# Redesigning an antibody Fv against phosphoribosyl-ATP pyrophosphatase

The target was phosphoribosyl-ATP pyrophosphatase from Euryarchaeota: MILDELYDVLMDRKINPKEGSYTSKLLYHQKGVNKILEKLGEECVELILAVKDGKREEIVYETADLVYHLLVLLVKLDIKLEEIWKELERRRK

The starting Fv, numbered sequentially along each chain: VH: EVQLQQSGAELVKPGASVKLSCTASGFNSLIESYHWVKQRPEKGLEWIGRINLVFRETKYDPKFQDKATITADTSSNTAYLQLSSLTSEDTAVYYCAGAENKSMAYWGQGTTLTVSS VL: DIQMTQSPASLSASVGETVTITCRASGNLHIRVAWYQQKQGKSPQLLVYNANNLADGVPSRFSGSGSGTQYSLKINSLQPEDFGSYYCQHYSSLSSTFGGGTKLEIK

Backbone model:
């Protein structure tokens, strides 16, 4: 539900780029997909550091930030979020 | 080149409120958050807080929680700092800064606020 | 919350000398430390982030180091333009704290 809604907002920032939007700037960055990959690496490190700090609020914050950038990657690559749900459902059996 | 341009100097009376602005231009970098920093005459830097542009959420140093309100208008690339119930302790230079990965890579020129009766 | 102690508060040195400024914290900073230079009447400028990464355009005579609760900024072969104030900063997703500053003056 919330992840589907977030994905739709991110897709809108691709289809209808919004001036000043961080998401639109990231999706259309001059480095292409490599900028999104850089952000994913950085957010993974930030989550690791948050876990080592042991602060629940930081862990939740960095997890949400990582999920956000993961969805931006999917949008950039035109991978529908339902493709991920189908794969996860396949593994549940 | 990323440039942060801050609003002009302010002279205000105690008890009033003020709203300072910071506008970014030169869009070669991804600013993730805007930070506000206070510096009283001949004193060090004090972090006030920041607004994160990804989720439009704010964090404040507890010292400023009841003094400052940080907002942003992404369509104009502008961040704002509102200070309320001004006293002489609020007389300072206020800097805005832009961060791409939590460190403050871009700094505005500063805005001088003078609170005087 | 993290308290930051920066030392020395002031430092006099000659052009060509090497100086070190230290920042100590009440808890582990996990390399989330930046260093800033502020020249008289100017805005701060980022020198180092994540303890040891030089920001773009910063001369290689600047270097950062440290881990845990103690971090340092080293300036090799001081130049006339290096005199001013220096601040360490700890940052996280939730908060930020500056050290008290170090004023570097020409001897």
């Amino acid at each position: 539900m919330i992840l589907d809604e977030l994905y739709d907002v991110l897709m809108d920032r691709k289809i209808n780029p919004k001036e000043g939007s961080y998401t639109s700037k990231l999706l259309y960055h001059q480095k292409g997909v490599n900028k999104i990959l850089e952000k994913l690496g950085e957010e993974c490190v930030e989550l690791i550091l948050a876990v080592k700090d042991g602060k629940r609020e930081e862990i939740v914050y960095e997890t949400a930030d990582l999920v956000y950038h993961l969805l931006v990657l999917l949008v950039k690559l035109d991978i529908k979020l339902e493709e991920i749900w189908k794969e996860l459902e396949r593994r549940r059996k | 080149e990323v440039q942060l341009q801050q609003s002009g100097a302010e002279l205000v009376k105690p008890g009033a409120s003020v709203k300072l602005s910071c506008t970014a231009s030169g869009f070669n970098s991804l600013i993730e958050s805007y930070h506000w920093v206070k510096q009283r005459p001949e004193k060090g830097l004090e972090w006030i807080g920041r607004i994160n542009l990804v989720f439009r959420e704010t964090k404040y140093d507890p010292k400023f929680q009841d003094k400052a309100t940080i907002t942003a208008d992404t369509s104009s690339n502008t961040a704002y700092l509102q200070l309320s119930s001004l006293t002489s302790e609020d007389t300072a230079v206020y800097y805005c800064a832009g961060a791409e990965n939590k460190s403050m890579a871009y700094w505005g020129q500063g805005t001088t606020l003078t609170v005087s009766s | 919350d993290i308290q930051m102690t920066q030392s020395p508060a002031s430092l006099s040195a000659s052009v060509g000398e090497t100086v070190t400024i230290t920042c100590r914290a009440s808890g582990n900073l996990h390399i989330r430390v930046a260093w800033y230079q502020q020249k008289q009447g100017k805005s701060p400028q980022l020198l180092v982030y994540n303890a040891n990464n030089l920001a773009d355009g910063v001369p290689s005579r600047f270097s950062g180091s440290g881990s845990g609760t103690q971090y340092s900024l080293k300036i090799n072969s001081l130049q006339p333009e290096d005199f001013g104030s220096y601040y360490c900063q700890h940052y996280s997703s939730l908060s930020s704290t500056f050290g008290g500053g170090t004023k570097l003056e020409i001897k």

Every structure and binding outcome here was computed, and nothing was measured.

## Trial 1: VH E32→D / VH F55→L / VL R32→Y

With these three replacements, the modelled interface deteriorated, leaving the starting design as the incumbent. VH D32 lost the glutamate's salt bridge to target K39, and VL Y32 lost the arginine's bridges to target D53 and E58. VH L55 lay against target Y61 instead of D65 and Y68. The missing charge pairs probably mattered, though no replacement was tested alone.

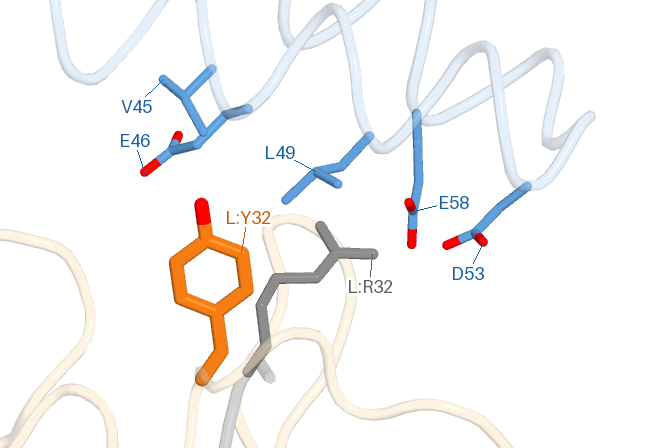
VL R32→Y near target L49, D53 and E58, with the old side chain gray, the new one orange and target residues blue. In every panel, a dashed line is a polar contact in that particular model; the text goes by what most predictions agree on, which may be fewer bonds.

## Trial 2: VH L30→N

Asparagine at this CDR-H1 position was predicted to bind more weakly. Leucine had nestled among target Y22, K25, L26, H29 and K35, whereas asparagine retained only Y22. A polar amide seemed a poor match for the rings and hydrocarbon segments lining this patch.

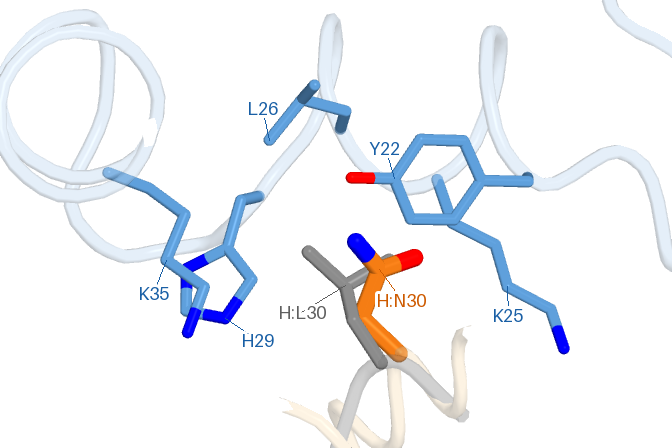
VH L30→N beside target Y22, K25, L26, H29 and K35.

## Trial 3: VH L30→G

Glycine at the same position also underperformed in silico. Lacking a side chain, it made no lasting contact, and hydrogen bonds from VH N77 to target K25 and from VH E100 to target K39 disappeared. The patch appeared to need nonpolar bulk.

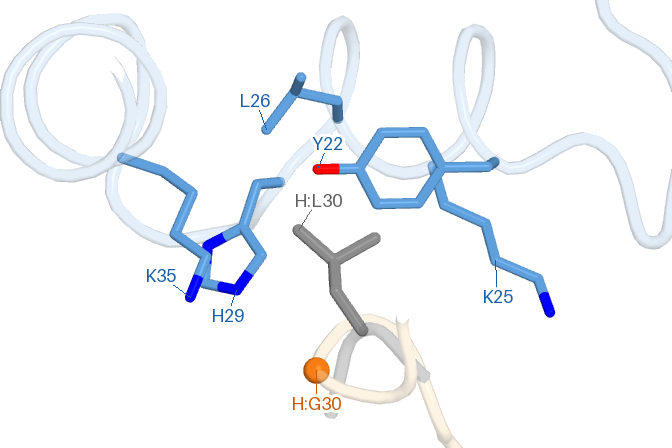
VH L30→G with target Y22, K25, L26, H29 and K35.

## Trial 4: VL S93→A

This CDR-L3 replacement left predicted binding essentially unchanged, and serine stayed. Alanine gave up a hydrogen bond to target E62 but still touched target Y61, suggesting that the hydroxyl contributed little.

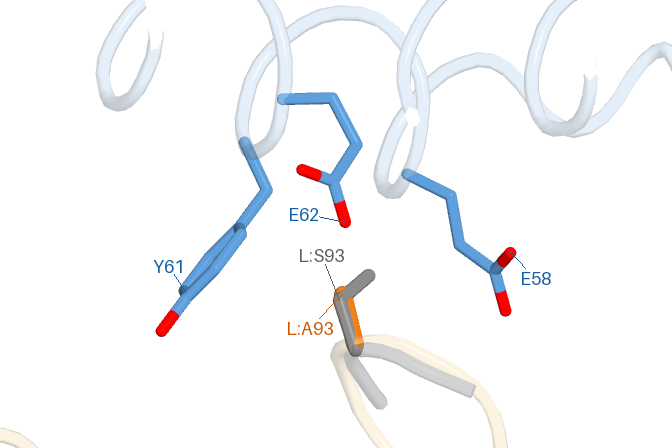
VL S93→A near target E58, Y61 and E62.

## Trial 5: VL Y91→R

Arginine in CDR-L3 improved the modelled interface, and this design became the incumbent. Tyrosine had made no consistent contact, but arginine formed a salt bridge with target E46, plausibly putting an idle position to work. Nearby, VH E100 paired with target K35, and VH K102 traded target E62 for E43 and D65.

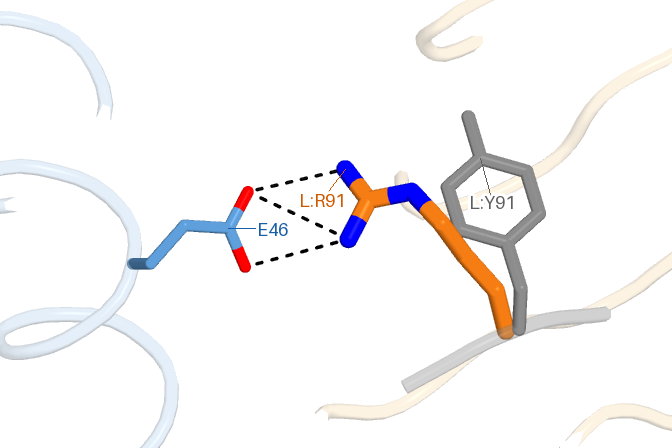
VL Y91→R alongside target E46.

## Trial 6: VL S93→A

Repeated on the new incumbent, the alanine replacement again made no appreciable difference in silico and was dropped. Packing against target E58, Y61 and E62 survived. The hydrogen bond to target E62 vanished, as did salt bridges from VL R32 to target E46 and E58, with no evident net cost.

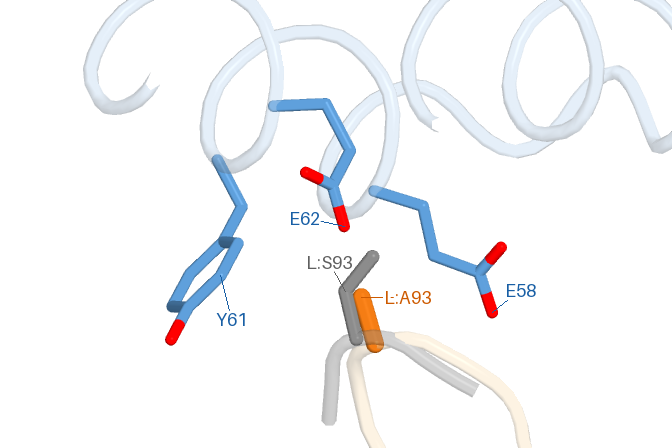
VL S93→A with target E58, Y61 and E62.

## Trial 7: VH E57→L / VH K102→R

This pair was predicted to bind more tightly, and both replacements were carried forward. In CDR-H3, lysine had formed salt bridges with target E43 and D65; arginine kept those and added E46 and E62. Its broad guanidinium group can engage several carboxylates at once, a likely advantage here. VH position 57 in CDR-H2 made little contact before or after, but removing its negative charge near an acidic surface may also have helped.

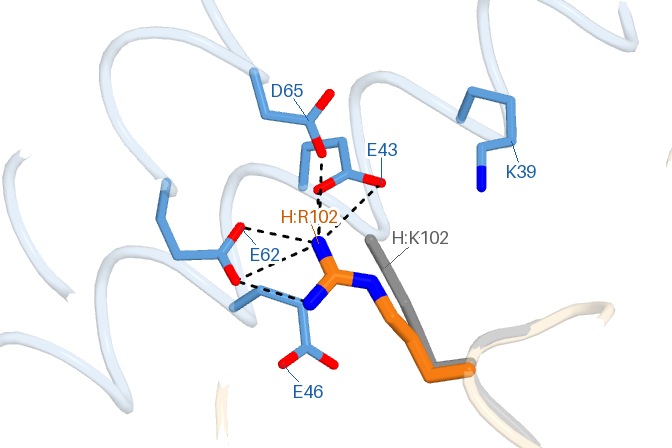
VH K102→R among target E43, E46, E62 and D65.

## Trial 8: VH L30→F

Phenylalanine roughly matched the incumbent in silico, so leucine remained. The ring preserved packing with target Y22, K25, L26 and K35 and also reached H29. Either hydrophobic side chain apparently filled the patch adequately.

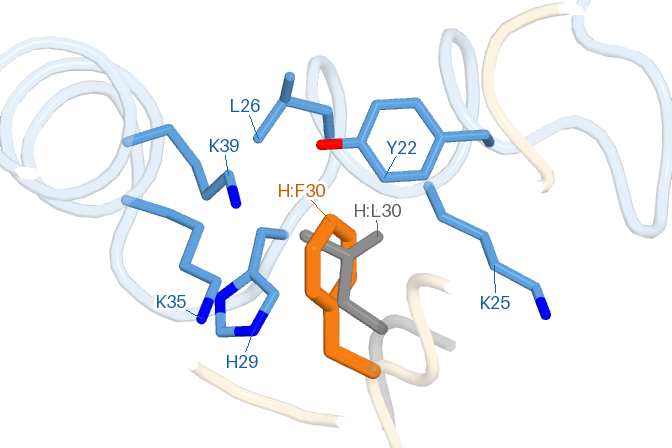
VH L30→F beside target Y22, K25, L26, H29 and K35.

## Trial 9: VL S92→T

Predicted binding held steady with threonine at this CDR-L3 position, and the incumbent stood. Both residues hydrogen-bonded to target E58, and the extra methyl group added no contact.

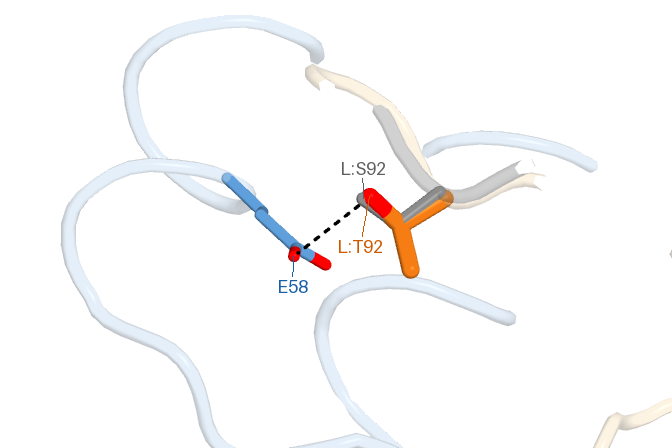
VL S92→T next to target E58.

## Trial 10: VH L30→R / VH E32→M / VL N28→K

The modelled interface deteriorated sharply under this combination, which was discarded. VH R30 abandoned leucine's packing and only grazed target K35 and K39, both positive like itself. VH M32 touched target Y22 and K39 but could not preserve the salt bridge to K39. VL position 28 remained marginal to target D53, so the CDR-H1 replacements were the likelier causes.

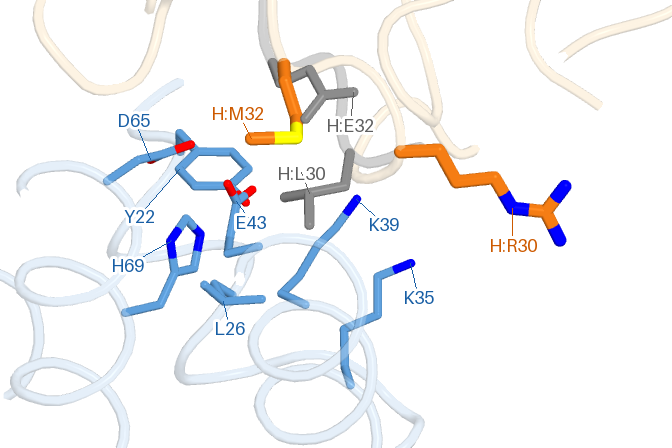
VH L30→R / VH E32→M near target Y22, L26, K35 and K39.

## Trial 11: VH I31→W

Tryptophan in CDR-H1 was predicted to bind more weakly, and isoleucine stayed. Both merely brushed target Y22, so the contacts did not explain the decline.

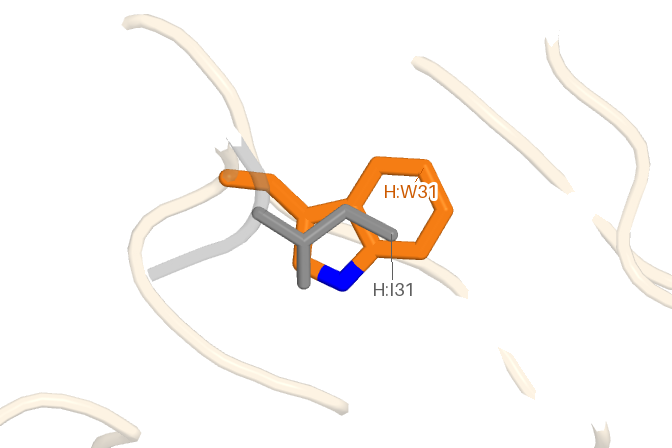
VH I31→W, with no target residue close enough to draw.

## Trial 12: VH R102→Y / VL H30→D

Together, these replacements underperformed in silico and were not kept. VH Y102 rested against target E46 and hydrogen-bonded to E62, but arginine's salt-bridge network was gone, probably the main cost. In CDR-L1, VL D30 gained a bridge to target K52 while bringing its negative charge close to target D53.

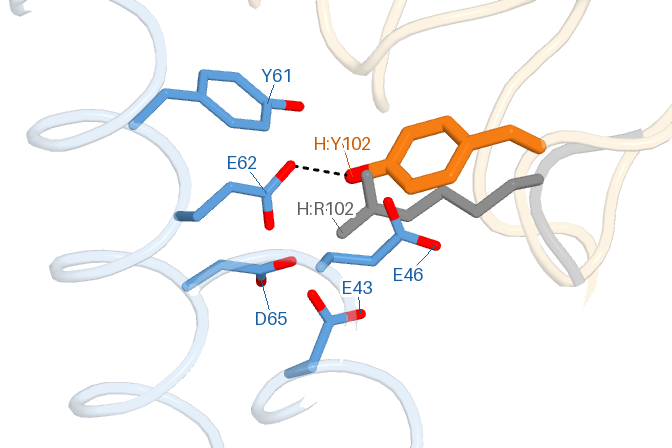
VH R102→Y among target E43, E46, E62 and D65.

## Trial 13: VH R50→Q / VH F55→N / VL L94→D

This trio weakened predicted binding, leaving the incumbent in place. In CDR-H2, VH Q50 lost the hydrogen bond to target Y61, while VH N55 formed one there but surrendered packing with target Y68. VL D94 kept target Y61 but lost E57 and E58, perhaps through charge repulsion. The bridge from VH K59 to target E57 also broke.

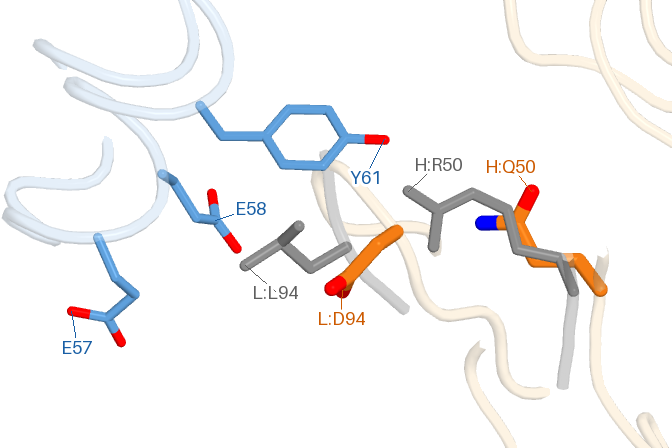
VH R50→Q / VL L94→D near target E57, E58 and Y61.

## Trial 14: VH N52→D / VH N101→R / VL H30→Y

This combination outperformed the incumbent in silico and replaced it. The contacts offered little explanation. VH D52 lost asparagine's hydrogen bond to target Y61, VH R101 only skimmed target E42 as its predecessor had, and VL Y30 preserved histidine's packing with target L49 and K52. VH F55 newly reached target A64, but no single replacement could be credited.

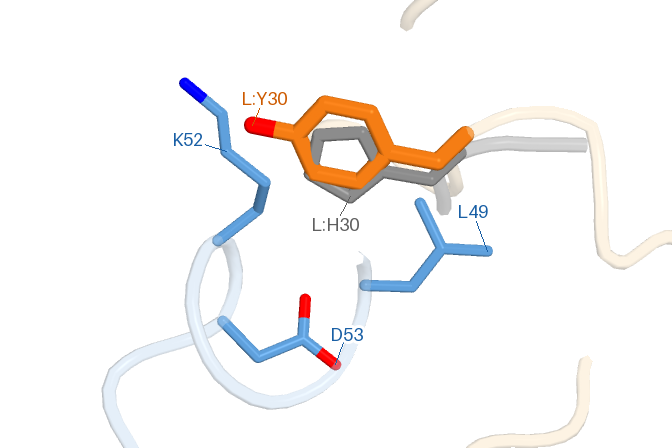
VL H30→Y beside target L49, K52 and D53.

## Trial 15: VH F55→V / VH L57→F

With this CDR-H2 pair, the modelled interface deteriorated, and neither replacement was kept. The smaller VH V55 lost contact with target A64 and D65. The larger VH F57 gave up leucine's packing with target Y61 and scarcely reached target E57. Both positions stayed hydrophobic, suggesting that shape mattered.

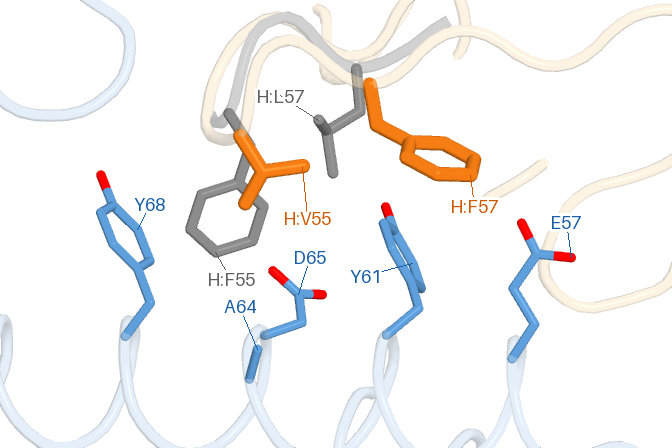
VH F55→V / VH L57→F near target E57, Y61, A64 and D65.

## What the target wanted

The best design came from trial 14 and was predicted to bind far more tightly than the start. It carried VH N52→D / E57→L / N101→R / K102→R and VL H30→Y / Y91→R.

Its sequence: VH: EVQLQQSGAELVKPGASVKLSCTASGFNSLIESYHWVKQRPEKGLEWIGRIDLVFRLTKYDPKFQDKATITADTSSNTAYLQLSSLTSEDTAVYYCAGAERRSMAYWGQGTTLTVSS VL: DIQMTQSPASLSASVGETVTITCRASGNLYIRVAWYQQKQGKSPQLLVYNANNLADGVPSRFSGSGSGTQYSLKINSLQPEDFGSYYCQHRSSLSSTFGGGTKLEIK

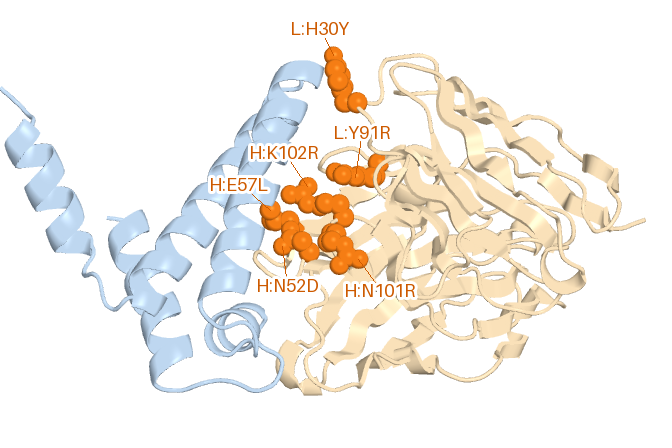
The final complex, with the target pale blue, the binder pale orange and side chains that differ from the start as orange spheres.

The predictions favored positive charge facing the target's acidic helices: VH R102 against E43, E46, E62 and D65, VL R91 against E46, and VL R32 against D53. Target K39 called for the opposite charge, supplied by VH E32. Of these, only VL R91 was tested in isolation.

They also favored leucine or phenylalanine at VH 30, against the patch around target Y22 and L26. Along the target helix from E57 to Y68, the best model used hydrophobic VH V54, F55 and L57 and VL L94, with VH R50 hydrogen-bonding to target Y61. VL 92 and 93 tolerated conservative replacements.

The predictions argued against glycine or polar residues at VH 30, tryptophan at VH 31, and combinations that neutralized the main salt bridges, shrank VH F55 or placed aspartate beside target D53, E57 or E58.